# Tracing substitutions in a minibinder against proline dehydrogenase

The target was proline dehydrogenase from the Terrabacteria group.

Target sequence: MLGEVLLAASRNKRARRAVSRFPLTRRVVDRFVAGEQTIDAVTATRRLADLGLMSTIDHLGEEVRDTGAAVETTKAYVRLLEALRPLGFGDRAEVSVKLSAVGQALDDGMALDHAQRICEAARENGSTVTLDMEDHTTVDSTLAILRALRTDFPDTGVAIQSYLFRSEADCRDLRDSRVRLVKGAYDEPASVAYQRGSEVDRAYVRCLKVLMSGTGYPMIATHDDRLITIAETLADGRPGYEFQMLYGIRTDKQLALARSGANVRVYVPYGDDWYGYFMRRLAERPANVTFFLRSLGGK

Starting binder sequence: MSEEEEEKKEFEEIARELEEDIETAPEDIKKLYRKILKELRKIASNKGMKREERRRLYGIIRLIINFIRYLLDWGM

The two are predicted to dock like this:
């Protein structure tokens, strides 16, 4: 199907070369990705810190199809955290981890073991790990792994996606902990998720009310000014919460919020497989990619 | 429809979609989109370029535009 074709394209060296040689590709990649190497993520983190912004850093690695790939992801995160340690950022420079990148599709126990090693390295910095949520089929597994991690790492955070019907209840269960609230970007069936933007927005507000009423640390991940304003109103003087925004998007707003005294954390992707990440994201919305793939098969 | 007419329609679709994206994007993203649109127009007007090469470049531009849209929809 189209998803399988796009995944094949993510592995295609000819396609990677064609996209990489296009003059605007580097400009786009440099805008939204800190770079390919550990030092690029560290450099971006230092620049953000100088501007009063915190970071959560996501490693873009190869598709994890075997245990070796999961080990390499874990090593990359540990290497990053070790490089950050002497800089003294503490929890102002944390990491975001997708459990699929550490072997969740292969074995939940493997994913837990790798996530524990990343959490150990983060703790040595005085920092945290936040687990990203992926598609709806992984939510129960991710929350189970989260509970196991929190035995030794109680400040481990998790993303919750407001477009899923279940998420308000999950927010109630998690309201005394660290939760990143996002809308959601996966192509989810109507049986489990709201399909219209207005419904997703209203669900976001309902989840946000739950989180703000708890004793935890809400992390409001959005670029939407309306939701940011609502969050500030709902916070009503509560002592701890933060906004999160993507690296390279609405940089002026990031700075304005920080200057006003808000806590702002920037989600910073880095790694050498930005092309694979890019193509895998587009596999969820394949209509516009079919044309490119045909052009590569050119006569 | 001839291959030339098909190619022209493809350019017009990409340009229209990009201009719509520009209207609603944050100002710093509008600047990026305008650069992409300028590059698209250069490719379209290059009569020395083979049709297959031009269409390949249109495909790459579509991928870049869709990646930016994905990010703007808050696809973390």
């Amino acid at each position: 199907m189209l998803g399988e074709v796009l995944l094949a394209a993510s592995r295609n060296k000819r396609a990677r070369r064609a996209v990489s040689r296009f003059p605007l590709t580097r400009r786009v990649v440099d805008r939204f990705v800190a770079g390919e190497q550990t030092i690029d993520a560290v450099t971006a983190t230092r620049r953000l810190a100088d501007l009063g912004l915190m970071s959560t850093i996501d490693h873009l690695g190869e598709e994890v199809r075997d245990t070796g790939a999961a080990v390499e992801t874990t090593k990359a995160y540990v290497r990053l955290l070790e490089a950050l340690r002497p800089l003294g950022f503490g929890d102002r420079a944390e990491v975001s981890v997708k459990l699929s990148a550490v072997g969740q599709a292969l074995d939940d126990g493997m994913a837990l073991d790798h996530a524990q090693r990343i959490c150990e390295a983060a703790r040595e910095n005085g920092s945290t790990v936040t687990l990203d949520m992926e598609d709806h089929t992984t939510v129960d597994s991710t929350l189970a792994i989260l509970r196991a991690l929190r035995t030794d790492f109680p400040d481990t955070g998790v993303a919750i996606q407001s477009y899923l019907f279940r998420s308000e209840a999950d927010c109630r269960d998690l309201r005394d902990s660290r939760v990143r609230l996002v809308k959601g970007a996966y192509d989810e069936p109507a049986s489990v998720a709201y399909q219209r933007g207005s419904e997703v927005d209203r669900a976001y507000v309902r989840c946000l009310k739950v989180l703000m009423s708890g004793t935890g640390y809400p992390m409001i991940a959005t670029h939407d000014d309306r939701l940011i304003t609502i969050a500030e109103t709902l916070a009503d003087g509560r002592p701890g919460y933060e906004f999160q925004m993507l690296y390279g998007i609405r940089t002026d707003k990031q700075l304005a919020l920080a200057r006003s005294g808000a806590n702002v954390r920037v989600y910073v992707p880095y790694g050498d497989d930005w092309y694979g990440y890019f193509m895998r994201r587009l596999a969820e919305r394949p209509a516009n990619v079919t044309f490119f793939l045909r052009s590569l098969g050119g006569k | 429809m001839s291959e030339e007419e098909e190619e022209k329609k493809e350019f017009e679709e990409i340009a229209r979609e990009l201009e719509e994206d520009i209207e609603t994007a944050p100002e710093d993203i509008k600047k990026l989109y305008r650069k992409i649109l300028k590059e698209l127009r250069k490719i379209a007007s290059n009569k020395g370029m083979k049709r297959e090469e031009r269409r390949r470049l249109y495909g790459i531009i579509r991928l870049i535009i869709n990646f930016i849209r994905y990010l703007l929809d808050w696809g973390m």

All structures and binding effects described here were computed, not measured, and may be mistaken.

## 1. Lys35 to Ile

The first trial substituted Ile for Lys35, which lay in the binder's second helix against the target's Arg27. The change was predicted to stabilize the complex and became the running best. Ile35 still leaned on Arg27, so the benefit probably came from keeping that contact while removing the repulsion between positive charges.

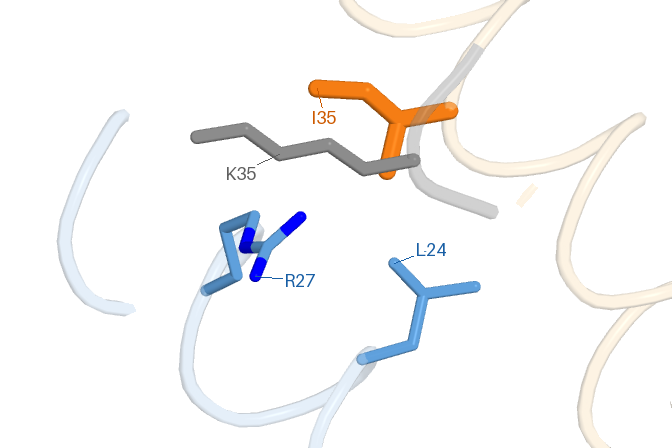
Lys35 to Ile beside target Leu24 and Arg27, with the old side chain gray, the new one orange and target residues blue. Throughout, dashed lines are the polar contacts of just the one model drawn; a bond that most other predictions lack is treated as absent in the text.

## 2. Gly59 to Pro, Leu71 to Tyr, Leu72 to Trp

In the binder's third helix, Gly59 grazed target Phe292, Leu71 met target Phe32 and Leu246, and Leu72 met target Ile249. With Pro, Tyr and Trp in their places, the design came out behind in the prediction and was set aside.

Pro59 reached target Ser295, Tyr71 added contacts including a hydrogen bond to the target's Tyr247 backbone, and Trp72 stayed on Ile249. Proline lacks the backbone NH that a helix relies on, which may have outweighed those gains, but no substitution was tested alone.

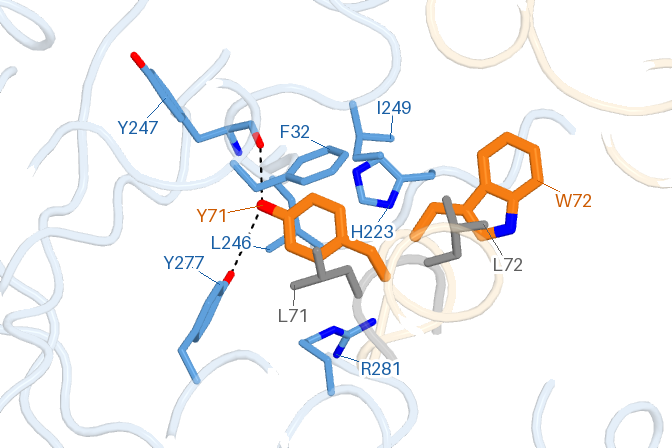
Leu71 to Tyr and Leu72 to Trp among target Phe32, Leu246, Tyr247 and Ile249.

## 3. Ile29 to Gly

Binder Ile29, early in the second helix, rested on the target's Phe32 and Ile249. Substituting Gly was predicted to diminish binding sharply, so Ile stayed. Gly29 made no lasting contact with the target. Removing the side chain probably left a hydrophobic patch uncovered, and glycine's flexibility may also have loosened the helix.

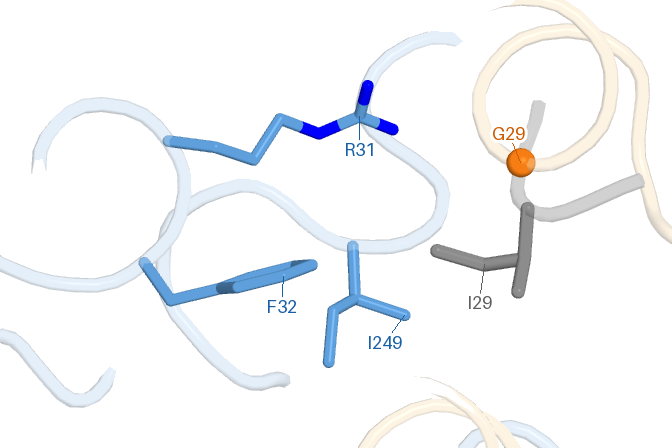
Ile29 to Gly near target Arg31, Phe32 and Ile249.

## 4. Asp28 to Thr, Ile36 to Asn, Leu72 to Gly

In the binder's second helix, Asp28 formed a salt bridge with target Arg31 and a hydrogen bond to the target's Arg250 backbone, while Ile36 touched target Leu24. Binder Leu72 covered target Ile249. When all three were replaced, the modelled interface deteriorated severely, and the running best stood.

The variant could not be placed reliably on the target, leaving its contacts unknown. Giving up a charge pair and hydrophobic side chains together was a plausible cause, though their shares could not be separated.

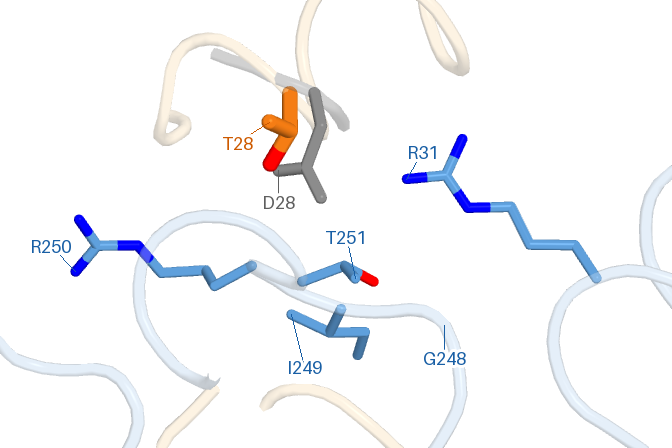
Asp28 to Thr, overlaid on the earlier design's pose, near target Arg31, Arg250 and Thr251.

## 5. Leu32 to Tyr, Glu39 to Ala, Ile61 to Leu

The binder's second-helix Leu32 and Glu39 touched target Phe32 and Leu24, respectively, and its third-helix Ile61 touched target Phe22. The triple variant was expected to be a much weaker binder and was dropped.

Binder Tyr32 lay against target Arg27 and Arg31 instead of Phe32, Ala39 lost steady contact, and Leu61 stayed on Phe22. Binder Ile43 also came away from Phe22. Poorer coverage of this hydrophobic surface may have explained the combined result.

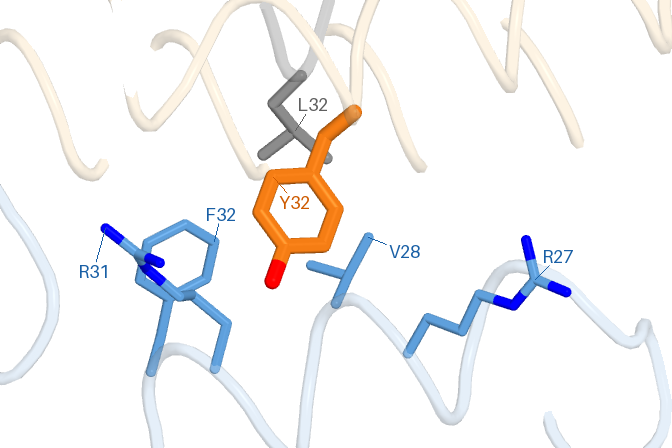
Binder Leu32 to Tyr beside target Arg27, Val28, Arg31 and Phe32.

## 6. Arg69 to Gln, Gly75 to Arg

Arg69, in the binder's third helix, had no persistent target contact, and Gly75, in its terminal loop, only brushed target Ala185. Together the substitutions were predicted to boost binding, and both entered the running best.

Gln69 just reached target Arg285. Arg75 formed a salt bridge with target Glu284 and backbone hydrogen bonds with target Gly184 and Ala185. Elsewhere, binder Glu17 paired with Arg285. Arg75 may have anchored the loop while Gln69 removed a positive charge near Arg285, so the credit belonged to the pair.

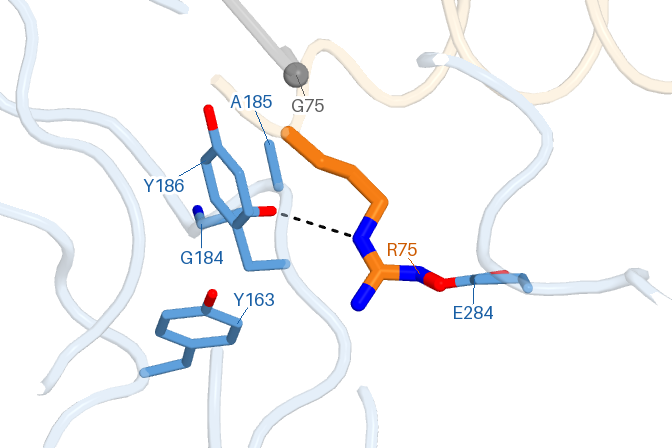
Gly75 to Arg with target Gly184, Ala185 and Glu284.

## 7. Arg56 to Leu

Arg56, in the binder's third helix, lay against target Leu296. Changing it to Leu left the prediction essentially level, and Arg was retained. Leu56 touched target Phe292, Ser295 and Leu296, but binder Leu72 slipped off target Ile249. The local gain and distant loss may have cancelled.

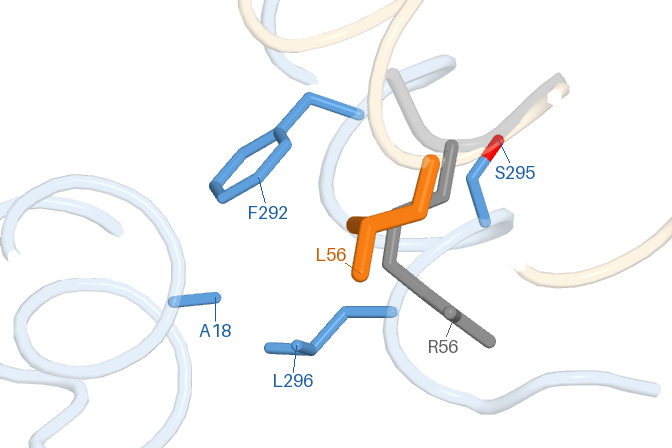
Arg56 to Leu near target Phe292, Ser295 and Leu296.

## 8. Gly59 to Glu, Phe67 to Leu

Binder Gly59 skimmed target Phe292, whereas Phe67, further along the same helix, nestled among target Val28, Phe32, Tyr277, Phe278 and Arg281. This pair of substitutions was predicted to destabilize the complex greatly and was not kept.

Glu59 met target Phe291. Leu67 reached only target Phe278 and Leu282, and binder Glu17 lost its salt bridge. Leucine probably could not fill the space of the aromatic ring, although placing a charge beside the target's phenylalanines could also have hurt.

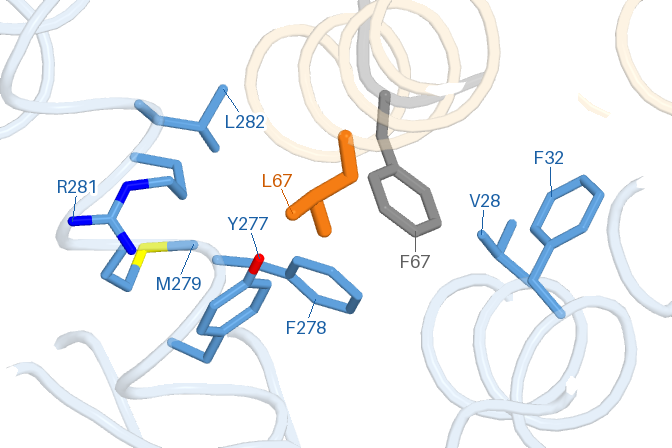
Phe67 to Leu among target Val28, Phe32, Tyr277, Phe278 and Leu282.

## 9. Arg62 to Lys

The binder's third-helix Arg62 touched target Asn288 and hydrogen-bonded to it. With Lys there, predicted binding hardly moved, and the running best was unchanged. Lys62 kept the charge and the contact but not the hydrogen bond, suggesting that this bond contributed little.

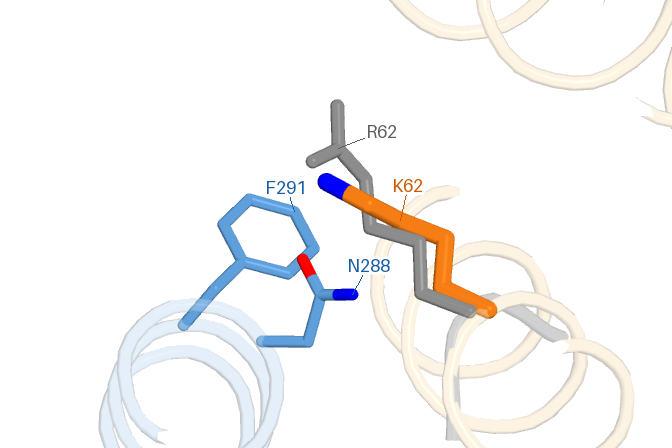
Arg62 to Lys beside target Asn288 and Phe291.

## 10. Arg62 to Ala, Phe67 to Leu, Arg75 to Lys

This trial replaced binder Arg62 at target Asn288, Phe67 in its largely aromatic pocket, and Arg75 at target Glu284. The variant came out far behind in the prediction and was discarded.

Ala62 touched target Phe291, and Leu67 retained only target Phe278. Lys75 preserved the backbone-to-backbone hydrogen bonds but lost the salt bridge and sat near the positive target Arg285. Leu67 had also featured in trial 8, making it a suspect, though repulsion at Lys75 may have contributed.

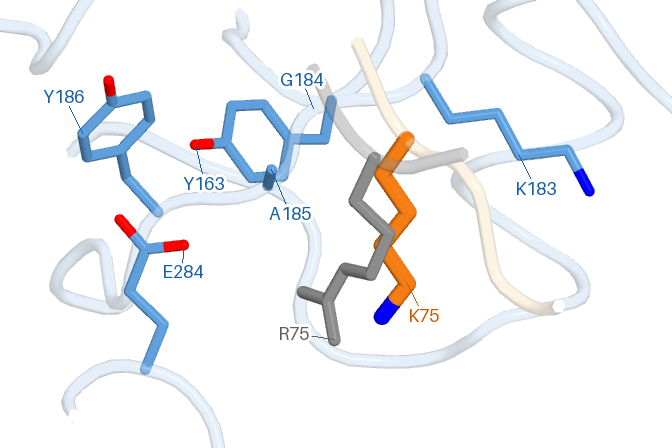
Arg75 to Lys with target Lys183, Gly184, Ala185 and Glu284.

## 11. Arg62 to Tyr

Binder Arg62, still hydrogen-bonded to target Asn288, was next changed to Tyr. The result was expected to be a weaker binder, so Arg remained.

Tyr62 also bonded to Asn288 and added contact with target Phe291, so its own contacts did not explain the decline. The cost may have been indirect: among other shifts, binder Glu17 lost its salt bridge to target Arg285, and binder Ile60 left target Phe292.

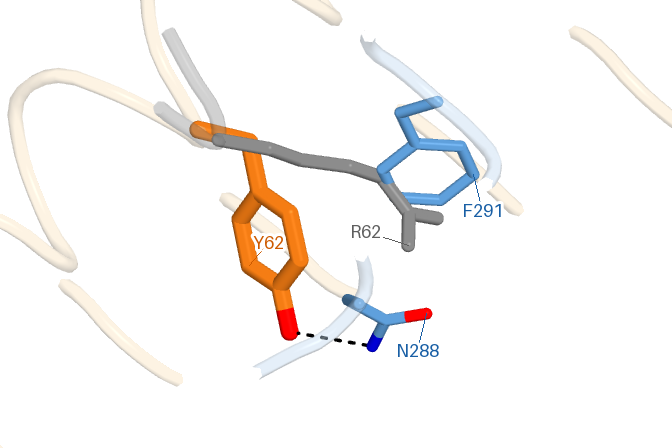
Arg62 to Tyr beside target Asn288 and Phe291.

## 12. Ile43 to Val, Gly59 to Ala, Leu72 to Met

The binder's second-helix Ile43 rested on target Phe22, and its Gly59 scarcely met target Phe292. Binder Leu72 touched target Ile249 and made a backbone hydrogen bond to target His223. With the three substitutions, the modelled interface improved, giving a new running best.

Ala59 settled against target Phe291 and Phe292, Met72 kept leucine's contacts, and Val43 only grazed Phe22. Binder Arg62 let go of target Asn288. Alanine adds a small hydrophobic surface and favors a helix more than glycine does, a plausible source of the gain that this trial did not isolate.

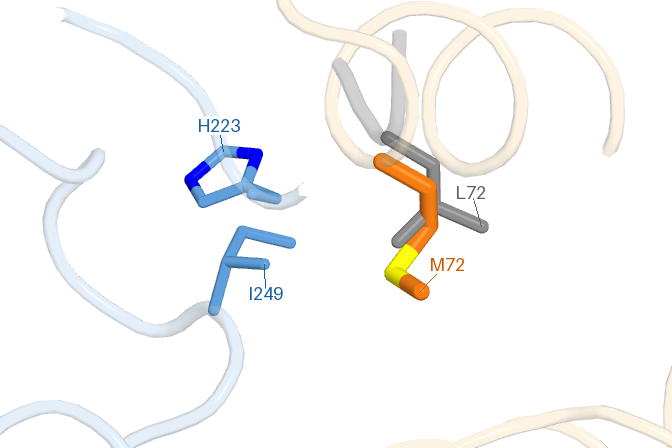
Leu72 to Met next to target His223 and Ile249.

## 13. Ile36 to Arg

Binder Ile36, which sat against target Leu24, was replaced by Arg. Predicted binding diminished drastically, and the substitution was rejected. No dependable bound arrangement emerged from which to read contacts. As with Asn in trial 4, a polar side chain probably suited the hydrophobic Leu24 poorly, and here the position was changed alone.

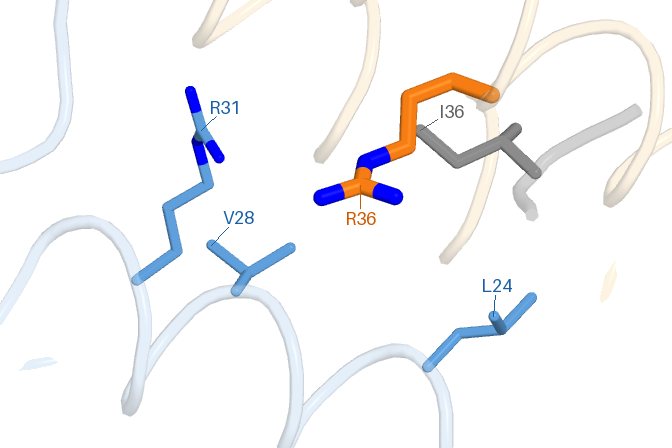
Ile36 to Arg with target Leu24, Val28 and Arg31.

## 14. Glu52 to Ser, Leu63 to Met, Tyr70 to Glu

Along the binder's third helix, Glu52 brushed target Gly298 and Lys299, and Leu63 sat in a patch including target Phe278, Leu282 and Phe292. Binder Tyr70 touched target Ala185 and Arg281, hydrogen-bonding to the Ala185 backbone. The variant came out about even in the prediction and was not adopted.

Ser52 had no lasting contact, Met63 reproduced leucine's contacts, and Glu70 kept only Arg281. Binder Met76 gained contact with target Ala185 and Tyr186, perhaps compensating for the missing ring.

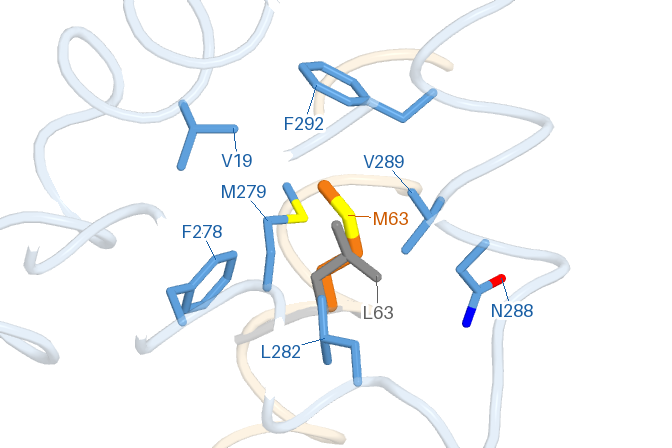
Leu63 to Met among target Phe278, Leu282, Val289 and Phe292.

## 15. Phe67 to Met, Tyr70 to Asp, Met76 to Asp

Binder Phe67 filled its aromatic pocket, Tyr70 met target Ala185 and Arg281, and the binder's terminal Met76 lay on target Tyr267, Tyr277 and Arg281. Replacing them was predicted to destabilize the complex, and the running best held.

Met67 touched only target Phe278. Both aspartates formed salt bridges with Arg281, and Asp76 also paired with target Lys98 but approached the negative target Asp132. Binder Leu63 and Ile64 lost contact with Phe278. The new charge pairs apparently did not repay the lost hydrophobic packing and added repulsion.

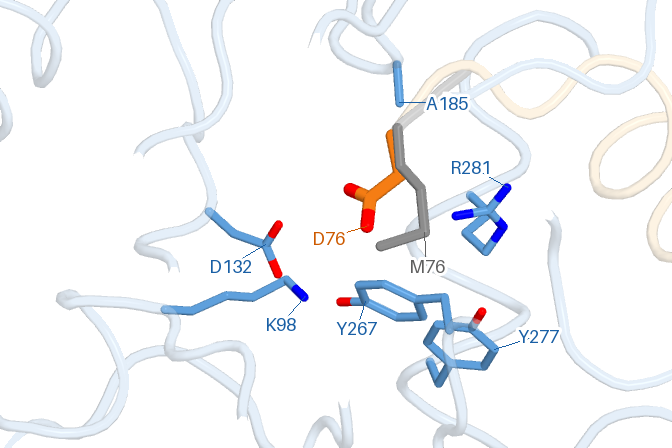
Met76 to Asp near target Lys98, Asp132, Tyr267 and Arg281.

## What the predictions favor for this target

The overall best was the design from trial 12, which came out far ahead of the start in the prediction. It carried Lys35 to Ile, Ile43 to Val, Gly59 to Ala, Arg69 to Gln, Leu72 to Met and Gly75 to Arg.

Final binder sequence: MSEEEEEKKEFEEIARELEEDIETAPEDIKKLYRIILKELRKVASNKGMKREERRRLYAIIRLIINFIQYLMDWRM

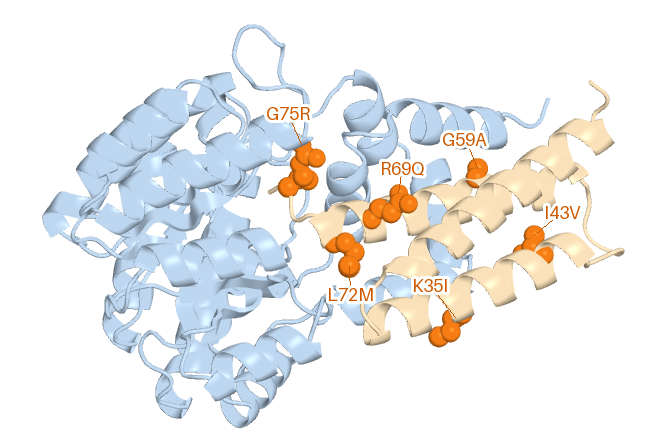
The whole final complex, with the target pale blue, the binder pale orange and side chains that differ from the start as orange spheres.

The predictions favored hydrophobic side chains along the binder's second helix: Ile29 against target Phe32, Ile36 against target Leu24, and an uncharged Ile35 beside target Arg27. Each had the support of a single substitution.

In the binder's third helix, combined substitutions pointed to an aromatic ring at 67, a small helix-forming residue at 59, and Leu or Met at 63 and 72. Position 62 accepted Arg or Lys. In the terminal loop, Arg75 facing target Glu284 was favored together with a neutral Gln69. Binder Ile60, Ile64, Leu71 and Trp74 also made broad modelled contacts, although their importance was never tested individually.

The predictions argued against Gly at binder position 29, a polar residue at 36, Tyr at 62 and, less certainly, Pro or Glu at 59 or losing the ring at 67. They generally favored keeping the target's hydrophobic patches covered, since new hydrogen bonds and salt bridges did not reliably improve predicted binding.